An arginine projects from a helix otherwise rich in alanine, leucine and isoleucine, placing a positive charge in the middle of a largely nonpolar surface. That helix, with nearby strands and loops, forms the binding site on a Crp/Fnr family transcriptional regulator from Fulvimarina.

Target sequence: MLRRLDEADFNALAPHLSETSIGRGGTLNPAEETIDTTYFIESGVCSLVLTSPDDRVAEIGIVGPEGVVGASPIIGVYSVPHSSFMQVAGRALKLPAETLCEIVQKRPAIALMIARFRHVLAMQAIQTALANAHYTVEERLARWLLMCQDRLGSNEIELTHDFLSTMLSVRRSTVTLATHNLEGAGLIRAQRGRITVVKRKELAALAAGSYGMPEEEYERILGPLRT

Starting minibinder, 93 residues: DDDDDESKEIIVKLLKEIIKLFRKIFDLIMKDDDNDEEIKKLIKKLLEAANRLADQIKGSSDPDQNRFILLHVLFAVTDIIDDFIYMRKMRKS

Predicted structure:
Amino acid sequence: MLRRLDEADFNALAPHLSETSIGRGGTLNPAEETIDTTYFIESGVCSLVLTSPDDRVAEIGIVGPEGVVGASPIIGVYSVPHSSFMQVAGRALKLPAETLCEIVQKRPAIALMIARFRHVLAMQAIQTALANAHYTVEERLARWLLMCQDRLGSNEIELTHDFLSTMLSVRRSTVTLATHNLEGAGLIRAQRGRITVVKRKELAALAAGSYGMPEEEYERILGPLRT
Amino acid sequence: DDDDDESKEIIVKLLKEIIKLFRKIFDLIMKDDDNDEEIKKLIKKLLEAANRLADQIKGSSDPDQNRFILLHVLFAVTDIIDDFIYMRKMRKS
């Protein structure tokens, strides 16, 4: 994301950025808590999740190097109902959210870039809701793997069936069956703690209309998803 | 079950309408035109679609999953309204 800024706007942020590594399961912004830190993801995948009052979990979206986590303070939103944590371990450049708020007041191109990404993330959330309402577990698994591949830039995705069960809101046995079906069709290879996408085009065809709209919207308004 | 399928079809249609409204509102926000009244009309349509979705979910046989659908939509609707206010201020300066 930061590479989309011109030199002057990046240089306004650069003195305030520090690198951090975040392991799998590491929390960026806890749900309902004040957002103190903004993270520009450099590698890995961050999951955004909602927890219902009865402790059920649903993923509303994922954020990779194309995006930012914890930027809502720039529009006066200091807490959100969802939590964010790293699904796939990675690195981020972080800064105090208050500092970002001060910088964007003087540098509207930074605020504009973030607002464009926030629009795409909102579109991803609605598409996730649509996928959950209309598409099968196999189609949703295909969608999720493609979205991770797009953000990781790798055929290999580090994950567990427990994470998939949580992210797809289905029983682990359902995930195991869906994974076996995709592997039996030759679309993926499943290994301990890892799925490899083998036939991307065929996997995307299986995902059908559940996949692609948020990534296309990103490219329409921001440019290539990967830089 | 036929009622459940019918409810899901309505929810899907409402979600597709919301997607189209989001894109149209965003594109108008990004234009340097005097279009605030059209954006406000579209935001009203967006809120009406969200309210119809909420009503449909109240009648659903699977309220927990449909509750997450509504939470996703409410999250997104709040953000686009706040983004509209912020972005119009920036463009008028």

All structures and binding effects here are model predictions, and experiments could show otherwise. The binder lays helices 1 and 3 against the site, with the arginine, target R118, beside helix 3. Each mutant is compared with the parent, the best design so far. Replacements are always in the binder, and target residues are marked as such.

Problem: What does D27W/A76F/Y86V do to the starting design?

Solution: It is predicted to diminish binding sharply, and no reliable bound structure emerges. In the parent, D27 forms a salt bridge with target R220, A76 sits against target A122 and I126, and Y86 touches target I75 and A111. Phenylalanine may be too bulky for position 76, but any of the replacements could be responsible.

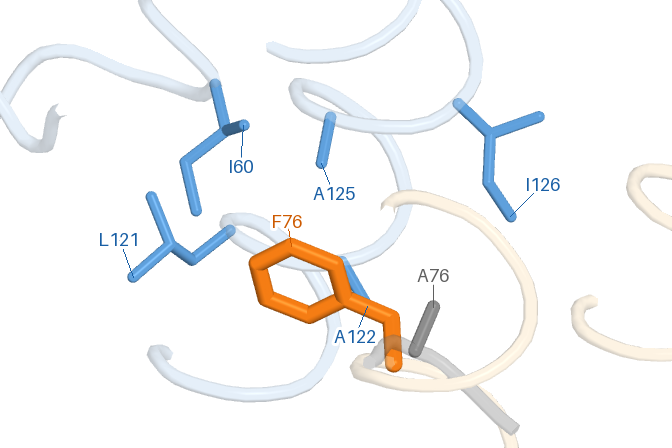
A76F near target L121, A122 and I126, with the old side chain gray, the new one orange and target residues blue. In every panel, a dashed line is a polar contact in that particular model; the text follows the consensus of the predictions, so the two can differ.

Problem: How does V12L/D64N fare?

Solution: The pair is predicted to be neutral, so the parent stays. On helix 1, leucine meets target L130 and H134 just as valine does. On helix 3, N64 gives up a salt bridge with target R56 but escapes the like charge of target D54, changes that may cancel.

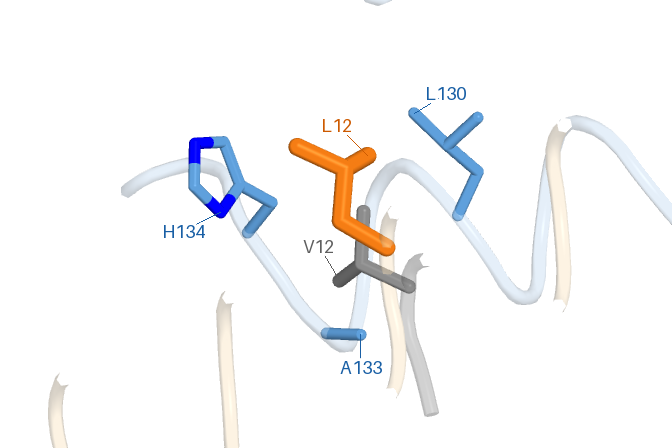
V12L beside target L130, A133 and H134.

Problem: What is the effect of P63K/D64I on helix 3?

Solution: It is predicted to boost binding and becomes the parent. Position 63 has no lasting target contact before or after. I64 rests against target R56, replacing aspartate's mix of attraction and repulsion, and binder F75 gains contact with target L121. Nonpolar packing may help, as may removing a proline from the helix; their shares are unknown.

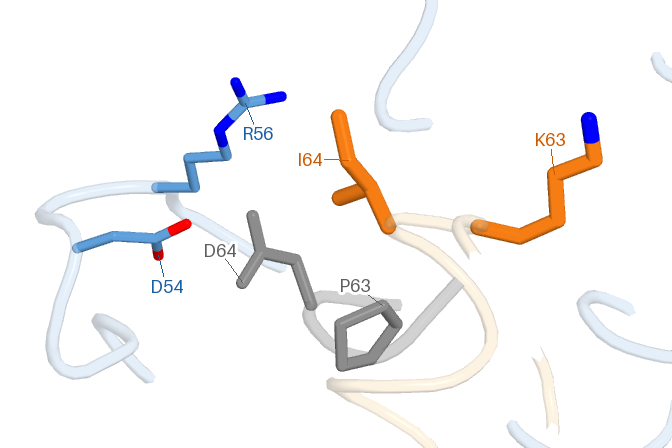
D64I and P63K with target D54 and R56.

Problem: What follows from L15I/K16Y/H72Y?

Solution: Binding is predicted to diminish. I15 keeps leucine's contacts, and Y16 leans more fully on target L130 than lysine does. Y72 still lies against target I60 and A129, but trades histidine's hydrogen bond to the target E59 backbone for one to target N132. That backbone bond may be the more valuable.

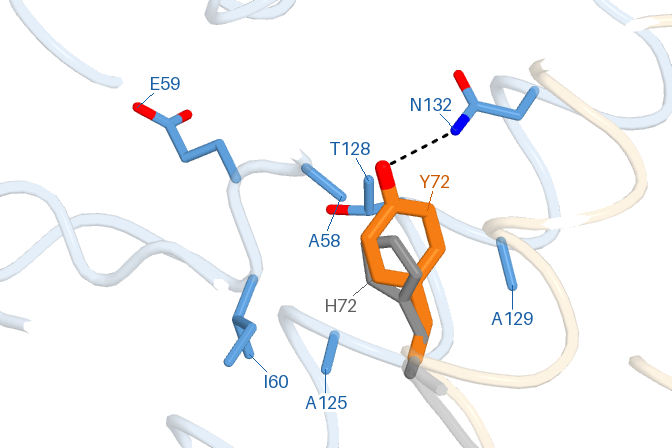
H72Y among target E59, I60, A129 and N132.

Problem: How does the binder respond to L15T/Q65E/R67E?

Solution: This mutant is predicted to be strongly deleterious. The smaller, more polar T15 retains target L130 but loses target A129. Position 65 only grazes the target either way. R67E turns a salt bridge with target D54 into a meeting of negative charges, so both repulsion and thinner packing plausibly contribute.

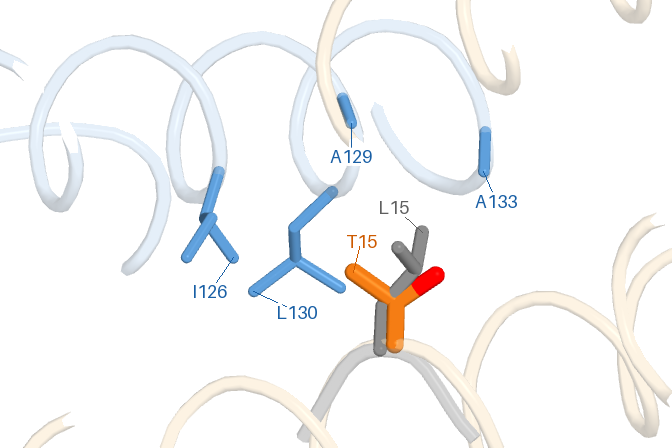
L15T beside target A129 and L130.

Problem: What happens with Q65T/F68Y/H72F?

Solution: Predicted binding diminishes greatly. T65 remains peripheral, and Y68 adds hydrogen bonds to the backbone of target R56 and V57. F72 reaches more nonpolar surface, including target L50, but cannot hydrogen-bond to target E59. Losing that bond again accompanies a setback, though its effect is not isolated.

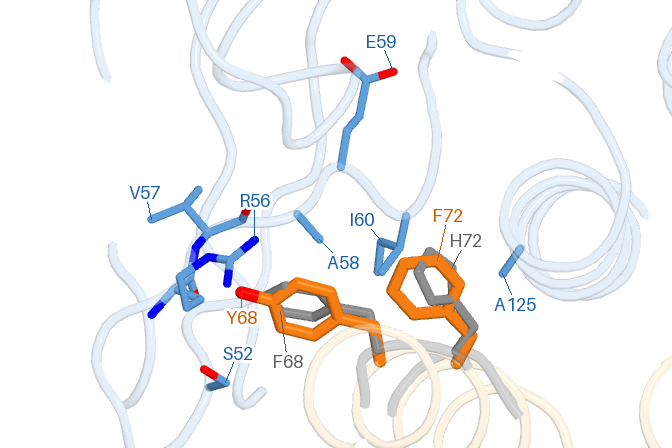
H72F and F68Y near target R56, V57, E59 and I60.

Problem: What comes of D27T/F75H?

Solution: The combination is predicted to be highly deleterious. T27 loses the salt bridge with target R220 and finds no other partner. F75 lies among target I60, H82, L121 and A125, whereas H75 keeps only target I60. A polar ring probably suits this mostly hydrophobic patch poorly.

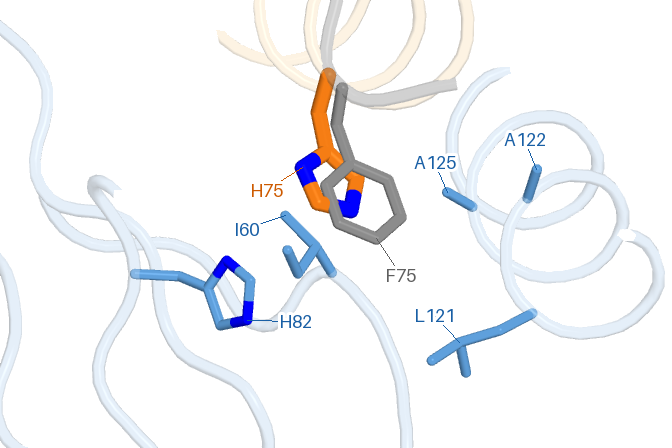
F75H facing target I60, H82, L121 and A125.

Problem: Where does F68V/D83N leave binding?

Solution: Essentially unchanged, by prediction, and the parent is retained. F68 spreads over target S52, R56, V57 and A58, while valine reaches only target A58. N83 gives up the salt bridge with target R118. Neither the ring nor this charge pair seems essential, although new contacts from binder D79 and Y86 may compensate.

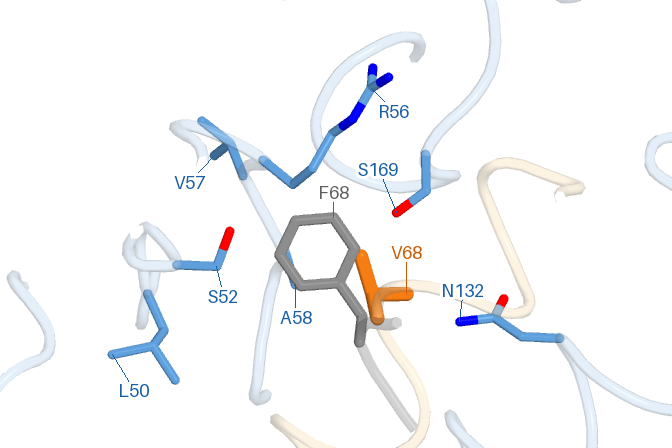
F68V beside target S52, R56, V57 and A58.

Problem: How does F68Y/D79K/D83Y compare with the parent?

Solution: It is predicted to diminish binding severely. Y68 hydrogen-bonds to the target V57 backbone but leaves target S52 and R56. Both aspartates lose their salt bridges with target R118: Y83 rests on target A115, and K79 brings a positive charge beside the arginine. That repulsion is a likely contributor.

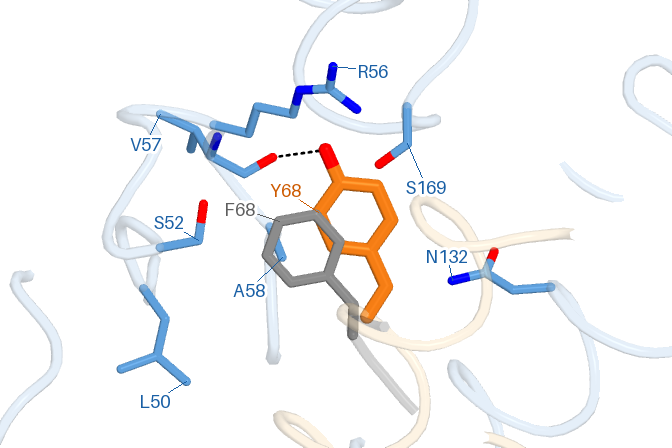
F68Y near target V57, A58 and S169.

Problem: What is the result of F26Q/H72I?

Solution: A strongly deleterious effect is predicted. F26 on helix 1 spans target R116, H119 and I221, but glutamine touches only target H119. I72 keeps much of histidine's packing without the bond to target E59. Either the lost aromatic surface or the lost hydrogen bond could account for the drop.

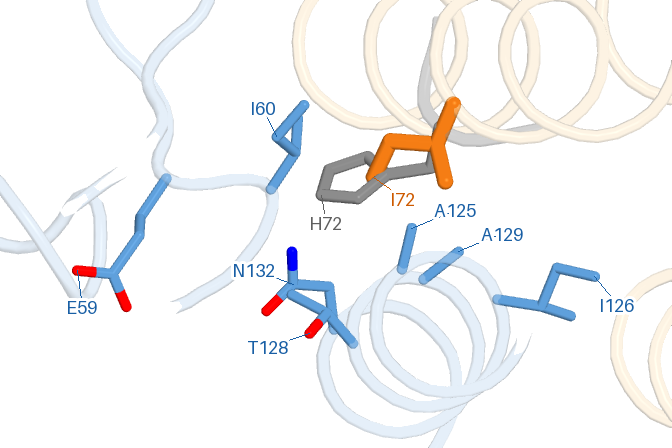
H72I among target E59, I60, A125 and A129.

Problem: Does L15F/D83E make a difference?

Solution: The mutant is predicted to be neutral and is not kept. F15 extends leucine's contacts to target I126 and A133, while binder V12 and I69 lose some packing, perhaps offsetting the gain. E83 stays acidic yet no longer pairs with target R118, again suggesting that this bridge is dispensable.

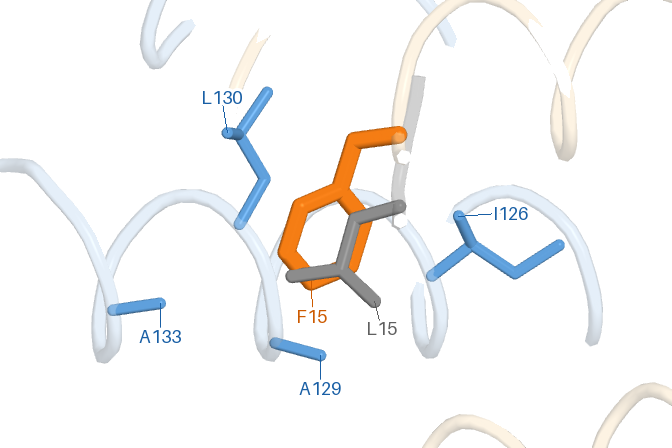
L15F against target I126, A129, L130 and A133.

Problem: What does D27E/D83A/Y86I do?

Solution: Binding is predicted to diminish substantially. E27 preserves the salt bridge with target R220, A83 leaves target R118 without finding another contact, and I86 stays on target I75 while exchanging target A111 for target I74. Helix 1 also loses some packing. These modest shifts do not clearly explain so large a loss.

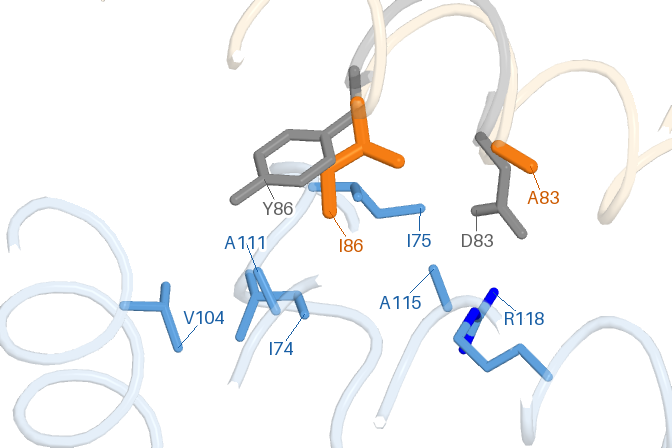
Y86I and D83A near target I74, I75, A111 and R118.

Problem: How does F26H/F75A/M90K perform?

Solution: Together these are predicted to be very deleterious. H26 keeps phenylalanine's partners, and K90 exchanges packing on target P108 for hydrogen bonds to the backbone of target V104 and Q105. A75 loses all of its ring's steady contacts. As with F75H, uncovering the patch around target I60 and L121 is a plausible cause.

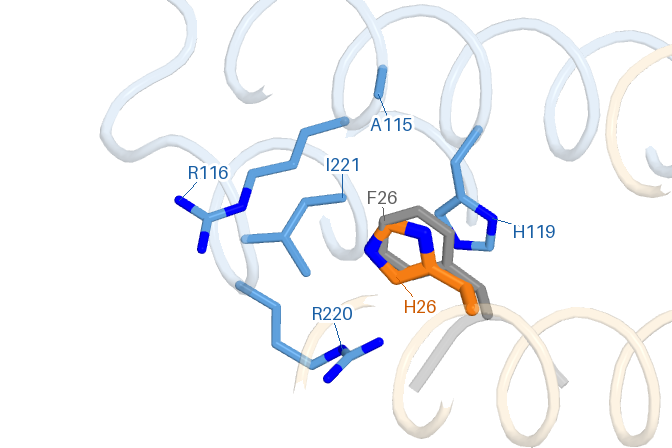
F26H beside target R116, H119 and I221.

Problem: What changes with I64E/F68A?

Solution: The predicted effect is neutral, leaving the parent in place. E64 forms a salt bridge with target R56 where isoleucine packs, and A68 merely brushes target A58. Like valine, alanine suggests that position 68 can do without a ring, though the new bridge could mask a cost.

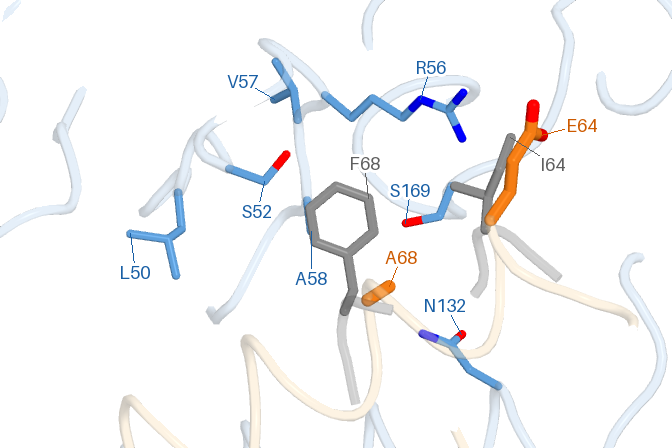
F68A and I64E near target S52, R56 and A58.

Problem: What is the outcome of L71F/D82S on helix 3?

Solution: It is predicted to diminish binding markedly. F71 touches target L50 and S52, as leucine does, and position 82 only skims target I75 before and after. The contacts offer no clear explanation.

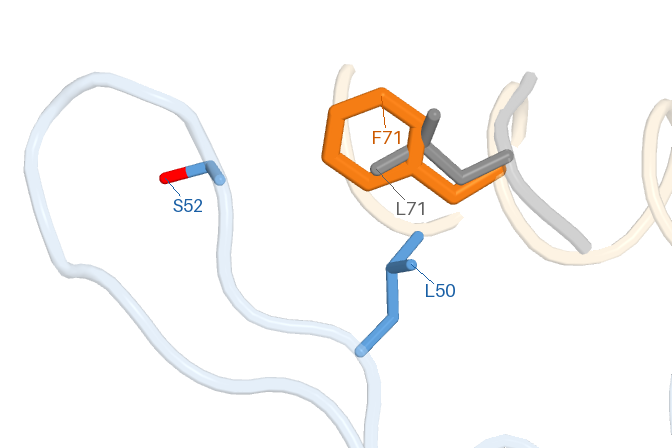
L71F beside target L50 and S52.

Problem: What does F22A/D79L/D83N bring?

Solution: This mutant is predicted to be beneficial and becomes the parent. A22 gives up most of phenylalanine's packing on target A122, M123 and I126. Both salt bridges to target R118 disappear: L79 instead lies against target L121 and A122, and N83 hydrogen-bonds to the target A115 backbone. Leucine may suit this nonpolar stretch better than aspartate, and the smaller A22 may make room for it, but no replacement is tested alone.

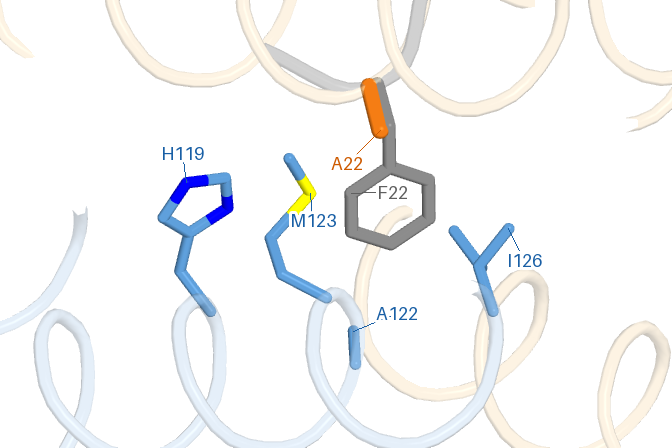
F22A facing target A122, M123 and I126.

Problem: How does I64Q/A76G affect this parent?

Solution: Predicted binding holds level, and the parent stays. Q64 moves off target R56, while G76 only lightly touches target A122 and I126, where alanine packs. Neither contact appears critical, and position 76 seems to tolerate very small residues.

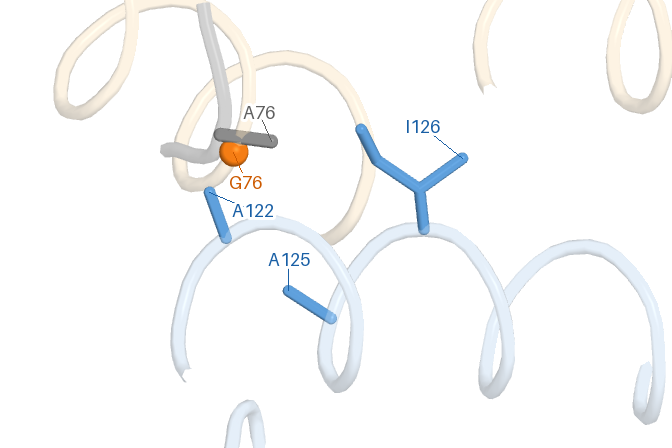
A76G beside target A122, A125 and I126.

Problem: What results from R23L/Y86I?

Solution: The pair is predicted to be neutral and is not carried forward. L23 still touches target M123, losing both a salt bridge with target E217 and repulsion from target R220, which may balance. I86 keeps target I75 but loses target I74 and A111, apparently at little cost.

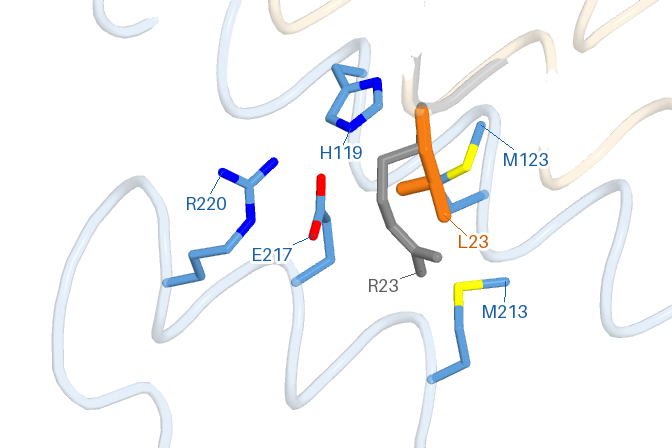
R23L near target M123, E217 and R220.

The best design combines P63K/D64I with F22A/D79L/D83N and is predicted to bind far better than the start, with a confidently modelled interface.

Final sequence: DDDDDESKEIIVKLLKEIIKLARKIFDLIMKDDDNDEEIKKLIKKLLEAANRLADQIKGSSDKIQNRFILLHVLFAVTLIIDNFIYMRKMRKS

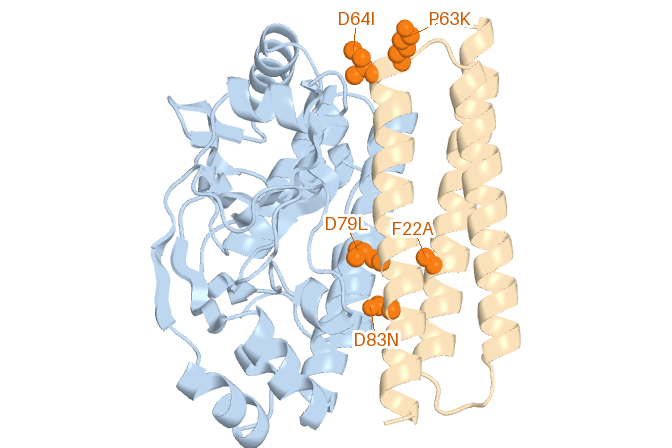
The final complex, with the target pale blue, the binder pale orange and side chains that differ from the start as orange spheres.

The predictions favor a hydrophobic interface with a few well-placed polar groups, although replacements made in groups leave each position's role an inference. On helix 3, they favor histidine at 72 for the target E59 backbone, phenylalanine at 75 for the patch around target I60, and a small residue at 76. Near target R118, leucine at 79 and asparagine at 83, together with alanine at 22, are preferred to the original arrangement with its salt bridges. R67 pairs with target D54, and L71 covers target L50.

On helix 1, the predictions favor a sizeable hydrophobic residue at 15 for target A129 and L130, phenylalanine at 26 for target H119 and I221, and aspartate at 27 for target R220. Positions 12, 23, 64 and 86 appear more permissive, and 68 tolerates smaller side chains. They argue against like charges beside target D54 or R118, bulk at 76, tyrosine at 68, a polar or tiny residue at 75, and giving up the backbone hydrogen bond at 72.